# Antibody Fv design against ferrous iron transport protein A

A phenylalanine on a loop of the target sits at the center of this site, held between the antibody's heavy chain (HC) and light chain (LC) and flanked by arginines. The target is ferrous iron transport protein A from Acidobacteriota, or possibly one domain of it.

Target sequence: MNLYQARSLSLLRISLISGGWGVRRNLNQLGLHVGDEISVVRKAPFGGPLVVDTRGHRVAIGRRLAEKIGVEVLP

Starting Fv: VH: QVQLVQSGAEVKKPGSSVKVSCKASGGTFSIYTDSWVRQAPGQGLEWMGGITSTLGTTNYAQKFQGRVTITADESTSTAYMELSSLRSEDTAVYYCARVGYDTTNGRVDNDDFEAIWGQGTTVTVSS VL: QSALTQPASVSASPGQSITISCTGTSSNIGGYDYVSWYQQHPGKAPKLLIFDVSERPSGVSHRFSGSKSGNTASLTISGLQAEDEADYYCASQTDDDDVVFGTGTKVTVL

Here is the predicted structure of the unmutated complex.
Amino acid sequence: MNLYQARSLSLLRISLISGGWGVRRNLNQLGLHVGDEISVVRKAPFGGPLVVDTRGHRVAIGRRLAEKIGVEVLP
Amino acid sequence: QVQLVQSGAEVKKPGSSVKVSCKASGGTFSIYTDSWVRQAPGQGLEWMGGITSTLGTTNYAQKFQGRVTITADESTSTAYMELSSLRSEDTAVYYCARVGYDTTNGRVDNDDFEAIWGQGTTVTVSS
Amino acid sequence: QSALTQPASVSASPGQSITISCTGTSSNIGGYDYVSWYQQHPGKAPKLLIFDVSERPSGVSHRFSGSKSGNTASLTISGLQAEDEADYYCASQTDDDDVVFGTGTKVTVL
């Protein structure tokens, strides 16, 4: 599933990144990589950005970018 | 505090276009989405589309694809919604709304967000 | 996208609790945790009450609570007060990159 579909407060691992250089550059600037453990903290209405926690830091991610991040739910 | 102020009421003829503005003032958001929602007289709310600040990316409701154009001018902190080929059923109050976060280098400074609505713009389409 | 289904009206006396349903499909409410609720007084812009199914923004009374089960979201207003008389709308993200609103519910305080 992609990050935009993930439930709030689920513990996740980034399993793949789809898309080209622009997507990878944006994620790299946010400090997000395949294998990272993250959780969804906030889901704004109206297609607004979602907020994820990555190792104690919170970053905002837009819907289009979140849809390109594949995730696995961790137990 | 962010405030959204919309342009004034408009009366339009069928087949013409209308462009409504929504100016933000009183604060800053690094990452936000400006959305447009309309409400026909005595009816419910209907989402039309939105524009996200970082990349200027737009999403449009399928119903309005091809008739609506949403843009933003960051230098004036103003979003625009243009609706073309107007019909009488387009008579409504048009609202802009912003959802956003303060960020520093892509990081959220706190986990609160604001959802701020404009006052609404009445558009009347009549022959 | 069809509007989410809400009851047309609900009424109760002050101090009572009411629940407003919002029914969609697996393509919206059932598939996403992006349910929000809005209050609208006559002649006013809508106001966000609930987002992320059950979260309250700062400044919204704890009398408002949200939940969902399957394809149905619910807004509960406890301790009903005269100022709660308004129209209430749910909204959800959809598979089609759209946002869909509910049909709206008029709450009357008797």

All structures and binding outcomes here are computed predictions, not measurements. Binder residues carry an HC or LC label and are numbered sequentially along each chain, not by an antibody scheme. Each mutant is built on and compared with the current lead, which at first is the starting Fv.

1. HC Val108Ile changes a CDR-H3 residue that rests against target Val51, Arg58 and Ala60 and pairs its backbone with that of Arg58. With the edit in place, predicted binding is about the same as for the current lead, so valine stays. Isoleucine keeps the backbone hydrogen bond and the packing, except against target Ala60. The extra methyl group apparently finds nothing useful to fill.

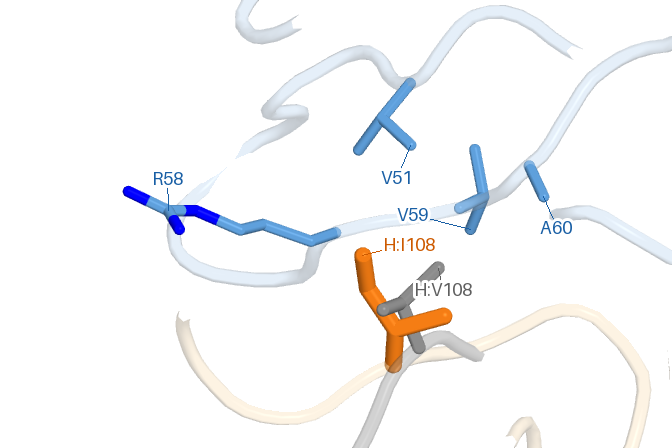
HC Val108Ile, with the old side chain in gray, the new one in orange, and target Val51, Arg58, Val59 and Ala60 in blue. Throughout, dashed lines are the polar contacts of just the one model drawn; only those that persist from model to model count as bonds in the text.

2. LC Asp52Leu replaces a CDR-L2 aspartate that lies against target Lys43. When the edit is modeled, the complex is destabilized, and aspartate is retained. The mutant cannot be placed reliably on the target, so its contacts are unknown. A hydrophobic side chain is plausibly a poor substitute for a carboxylate beside a lysine.

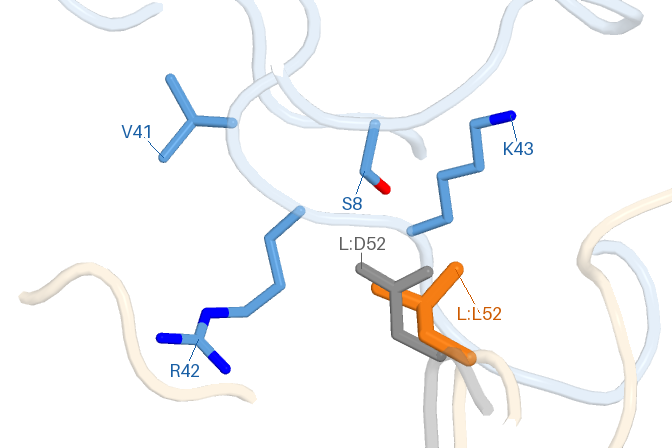
LC Asp52Leu, shown with target Ser8, Val41, Arg42 and Lys43.

3. LC Tyr34His alters a CDR-L1 ring that contacts target Tyr4 and Lys43. Against the current lead, the mutant ties on predicted affinity and is not adopted. Histidine keeps both neighbors and adds a hydrogen bond to the lysine. Elsewhere, HC Asp112 gains a salt bridge to target Arg42, while some CDR-H3 packing and the bond from LC Gln93 to target Tyr4 disappear. The gains and losses seem to cancel.

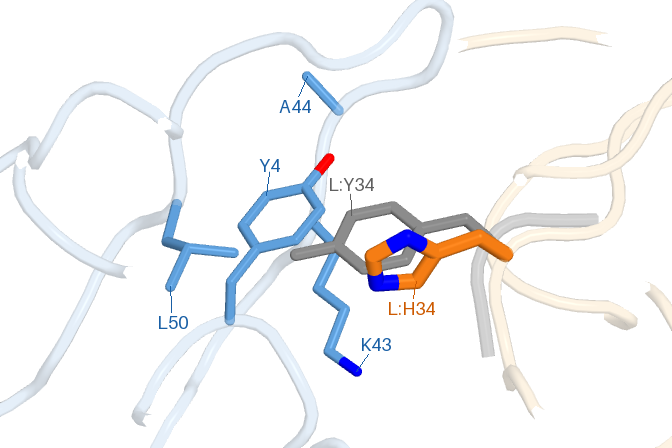
LC Tyr34His, shown with target Tyr4, Lys43, Ala44 and Leu50.

4. LC Thr94Asp puts an acid at a CDR-L3 position that only grazes target Arg63. With aspartate in place, computed binding is essentially unchanged, and the current lead stands. The new side chain is just as marginal, and HC Asp111 loses its salt bridge to target Arg42. Merely placing a negative charge near an arginine appears not to be enough.

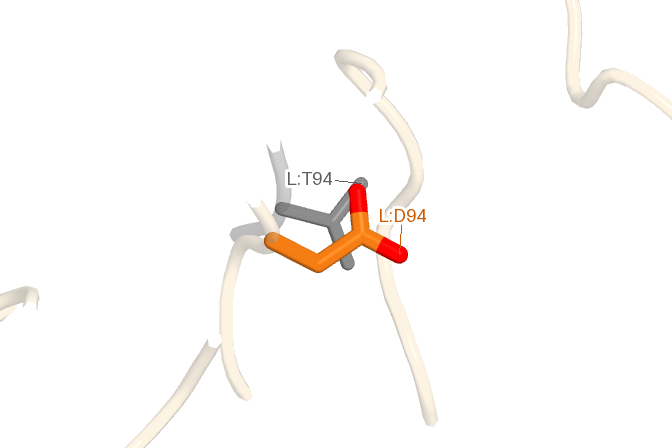
LC Thr94Asp, with no target residue near enough to be drawn.

5. HC Thr57Leu enlarges a CDR-H2 residue that leans on target Arg64. When the edit is modeled, the stability of the complex is about the same, so threonine remains. Leucine leans on the same arginine, while HC Asp111 gives up its packing and salt bridge with target Arg42. The added hydrophobic bulk seems to be tolerated without net benefit.

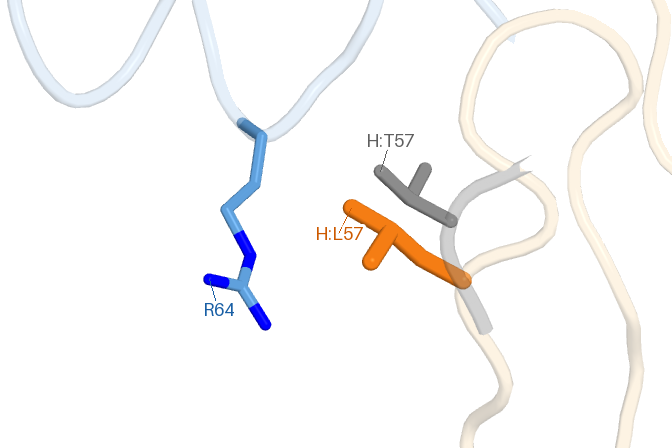
HC Thr57Leu, shown with target Arg64.

6. LC Asp33Lys reverses the charge of a CDR-L1 residue that forms a salt bridge with target Arg7. The mutant wins on predicted affinity and becomes the current lead. Lysine has no lasting contact with the target, but the adjacent LC Tyr34 leaves target Tyr4, settles against Ala44 and Pro45, and hydrogen-bonds to the Lys43 backbone. LC Asp52 stops packing against that lysine. The gain is probably indirect: releasing the tie to target Arg7 may let CDR-L1 sit better against the loop that carries target Phe46.

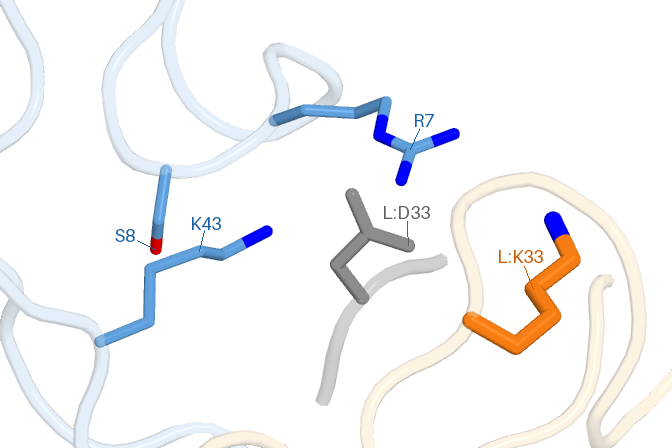
LC Asp33Lys, shown with target Arg7, Ser8 and Lys43.

7. LC Lys33Asn swaps that unengaged lysine for a shorter, neutral amide. With asparagine in place, predicted binding is weaker than for the current lead, so lysine is kept. Asparagine hydrogen-bonds to target Arg7, and LC Tyr34 loses its new contacts with target Lys43, Ala44 and Pro45, although LC Phe51 and LC Asp52 gain some packing. Aspartate and asparagine both engage the arginine and both trail lysine, which suggests that this link holds CDR-L1 in a less useful position.

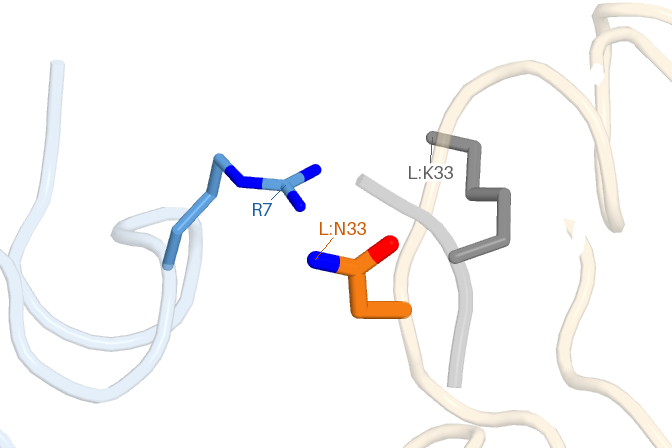
LC Lys33Asn, shown with target Arg7.

8. LC Ser36Ala removes the hydroxyl from a CDR-L1 residue at the fringe of target Pro45. The modeled complex is about as stable as before, and serine stays. Alanine makes no persistent contact, while HC Val37 and HC Trp47 now meet target Phe46. A small repacking around the phenylalanine may offset the loss of a marginal contact.

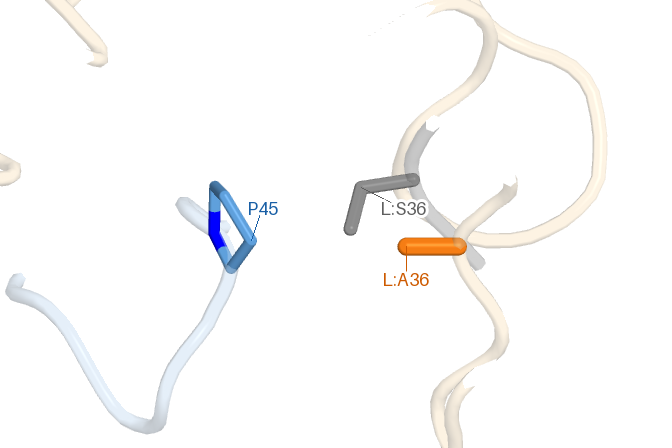
LC Ser36Ala, shown with target Pro45.

9. LC Asp52Tyr puts an aromatic ring in place of the CDR-L2 aspartate, which in the current lead hydrogen-bonds to target Ser8. The mutant loses on predicted affinity and is dropped. As with leucine, modeling gives no trustworthy arrangement of the complex. Both replacements are bulkier and uncharged, so the position probably prefers a small acid, though size and charge cannot be separated here.

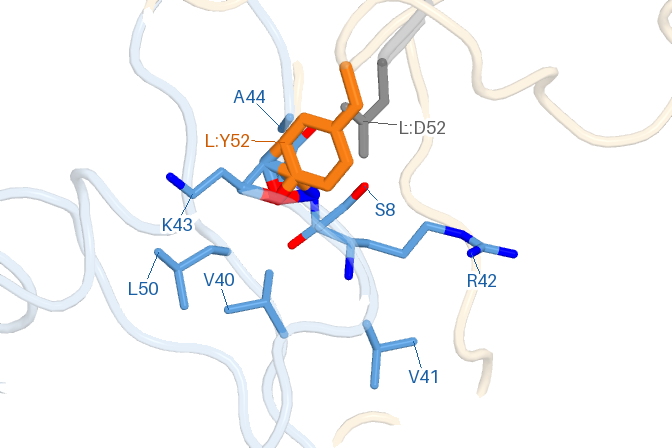
LC Asp52Tyr, shown with target Ser8, Val40 through Ala44, and Leu50.

10. LC Gly31Asp adds an acidic side chain to a CDR-L1 glycine that has no regular partner on the target. With the edit in place, binding is predicted to be weaker, and glycine is retained. The new residue bonds through its backbone to target Arg7. LC Tyr34 loses its hold on the target's Lys43 backbone and Ala44, and HC Asp111 loses a backbone hydrogen bond to target Arg42. Again a link to target Arg7 accompanies a poorer seat for the tyrosine, although the loss of glycine's flexibility could also matter.

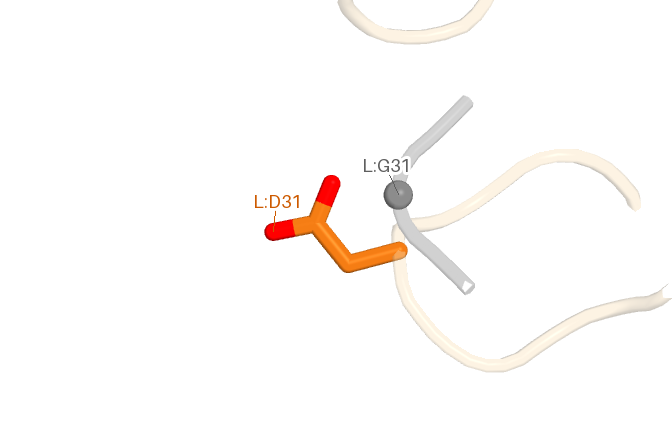
LC Gly31Asp, with no target residue close enough to appear.

11. HC Gly106Ala adds a methyl group to a CDR-H3 glycine whose backbone pairs with that of target Ala60. When the edit is modeled, stability is largely unaffected, and the current lead is unchanged. Alanine loses that hydrogen bond and only brushes target Arg58, which also loses its salt bridge to HC Asp111. The contacts do not explain why these losses cost so little.

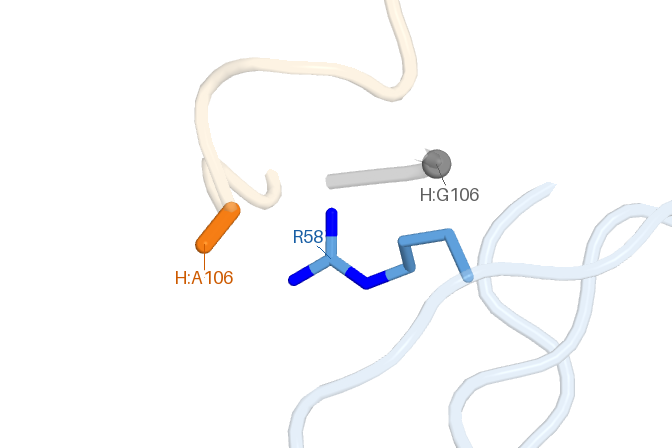
HC Gly106Ala, shown with target Arg58 and with the old binder superimposed on the new pose.

12. HC Asn110Asp gives a negative charge to a CDR-H3 residue with no consistent target contact. The mutant wins on predicted affinity by a large margin and becomes the current lead. Aspartate takes over the salt bridge to target Arg58 from HC Asp111. Farther away, HC Thr33 and LC Tyr34 gain hydrogen bonds to the backbones of target Gly47 and Phe46, respectively, and LC Phe51 meets target Pro45. HC Val99 leaves target Ala44, and HC Asp111 loses its backbone bond to target Arg42. Since the side chain hardly changes shape, the likely cause is a well-placed charge that also helps the Fv settle around the central loop.

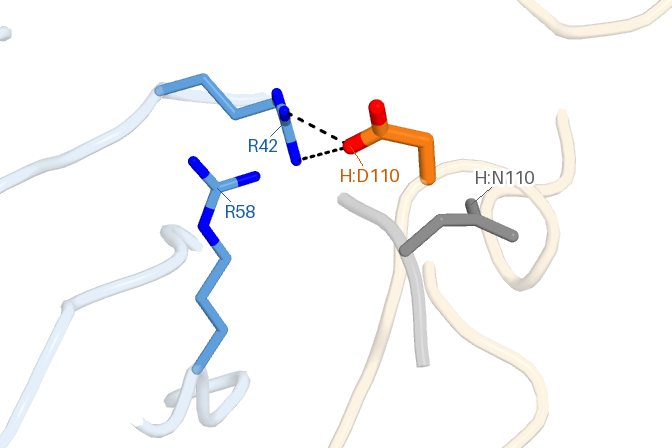
HC Asn110Asp, shown with target Arg42 and Arg58.

13. HC Thr57Val exchanges a hydroxyl for a methyl at the CDR-H2 position, which now only skims target Arg64. With valine in place, predicted binding is far weaker than for the current lead, so threonine stays. Valine packs against the arginine and LC Leu48 gains contact with target Pro45, neither of which explains the drop. The hydroxyl may matter in this lead, but leucine also lacks it and is tolerated in the starting Fv, so no general need for polarity follows.

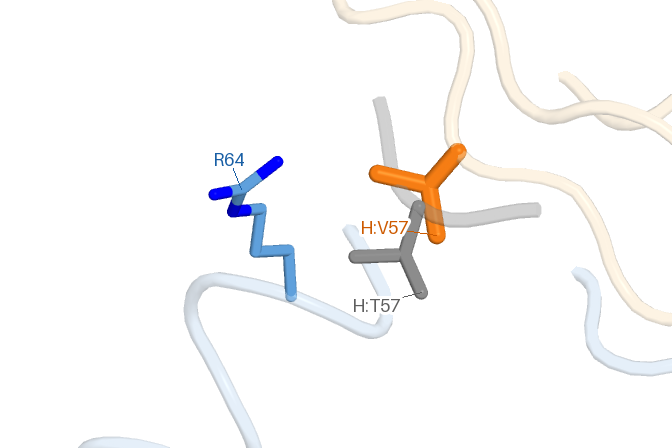
HC Thr57Val, shown with target Arg64.

14. LC Phe51Ile replaces a framework ring that lies against target Arg42 and Pro45. When the edit is modeled, the complex is destabilized, and phenylalanine is kept. Isoleucine touches the same residues, but HC Thr33 and LC Tyr34 lose their bonds to the target's Gly47 and Phe46 backbone. The salt bridge with target Arg58 also passes from HC Asp110 back to HC Asp111. The flat ring may support the lead's binding geometry in a way that a branched aliphatic group cannot.

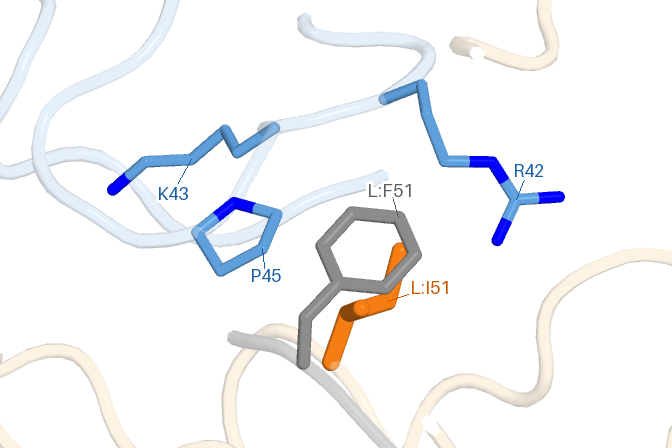
LC Phe51Ile, shown with target Arg42, Lys43 and Pro45 and with the old binder superimposed on the new pose.

15. LC Gln93Asp places a shorter, acidic side chain at a CDR-L3 position in glancing contact with target Tyr4 and Arg63. The mutant wins on predicted affinity and is carried forward as the current lead. Aspartate fits against target Pro45 and Phe46, hydrogen-bonds to the Phe46 and Gly47 backbone, and forms a salt bridge with Arg63. LC Tyr34 trades its contacts with target Pro45 and Phe46 for target Tyr4, which LC Tyr32 also reaches. A carboxylate probably suits this spot because it can accept bonds from backbone amides while pairing with the arginine.

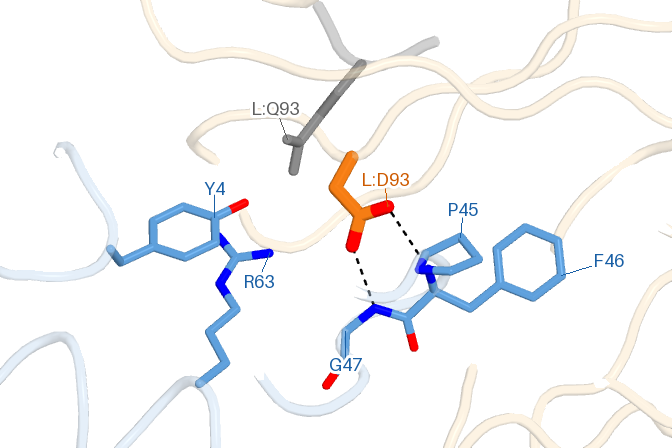
LC Gln93Asp, shown with target Tyr4, Pro45, Phe46, Gly47 and Arg63.

16. HC Thr33Asn changes a CDR-H1 residue that hydrogen-bonds to the backbone of target Gly47. With the edit in place, computed binding is weaker than for the current lead, and threonine remains. Asparagine keeps that bond, adds one to the target's Phe46 backbone and touches Gly48. Despite some further gains elsewhere, HC Ile31, HC Asn59 and LC Tyr32 lose contact with target Ile61, Arg64 and Tyr4, respectively. The longer side chain may improve its local fit at the expense of its surroundings.

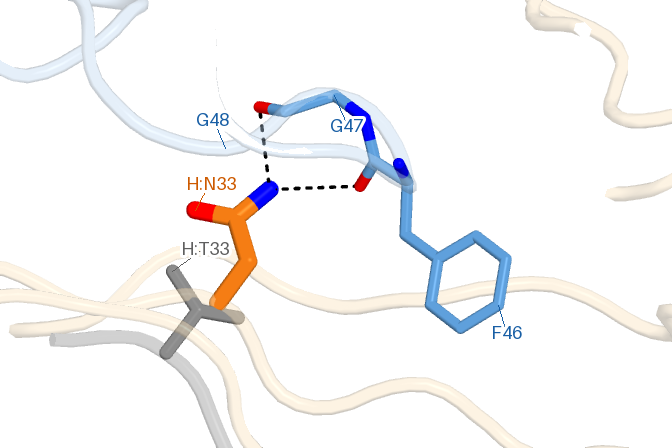
HC Thr33Asn, shown with target Phe46, Gly47 and Gly48.

The best design overall is mutant 15, which combines HC Asn110Asp with LC Asp33Lys/Gln93Asp. It is predicted to bind far better than the starting Fv, and its interface is modeled with confidence.

Final Fv: VH: QVQLVQSGAEVKKPGSSVKVSCKASGGTFSIYTDSWVRQAPGQGLEWMGGITSTLGTTNYAQKFQGRVTITADESTSTAYMELSSLRSEDTAVYYCARVGYDTTNGRVDDDDFEAIWGQGTTVTVSS VL: QSALTQPASVSASPGQSITISCTGTSSNIGGYKYVSWYQQHPGKAPKLLIFDVSERPSGVSHRFSGSKSGNTASLTISGLQAEDEADYYCASDTDDDDVVFGTGTKVTVL

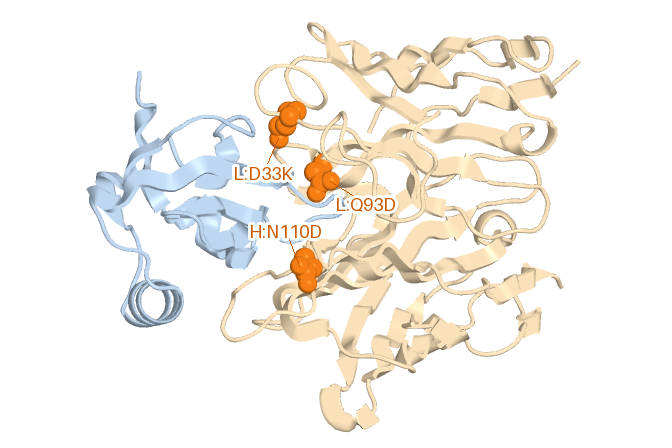
The whole final complex, with the target in pale blue, the binder in pale orange, and the side chains changed from the start as orange spheres.

The predictions favor a binder that encloses the target's Pro45 to Gly47 loop. Target Phe46 takes a largely aromatic pocket made of HC Ser35, HC Trp117, LC Tyr38, LC Val99 and LC Phe101. The loop's backbone is best served by short polar side chains, HC Thr33 and LC Asp93, with the ring of LC Phe51 alongside. Nearby, HC Ile31, HC Tyr101 and HC Val108 cover the hydrophobic patch at target Pro49, Val51 and Ala60, while the CDR-H3 backbone pairs with the strand carrying target Arg58.

Acids are favored at particular points on this basic surface: LC Asp93 by target Arg63, LC Asp52 by target Ser8 and Lys43, and HC Asp110 near target Arg58. The salt bridge from HC Asp110 is not among the final model's main contacts, so its benefit may be partly indirect. Target Arg7 appears best left unpaired, with LC Gly31 and LC Lys33 in CDR-L1.

The models argue against bulky neutral replacements for LC Asp52, isoleucine for LC Phe51, asparagine for HC Thr33 and especially valine for HC Thr57. A new local contact is expected to help only when the rest of the interface stays well seated.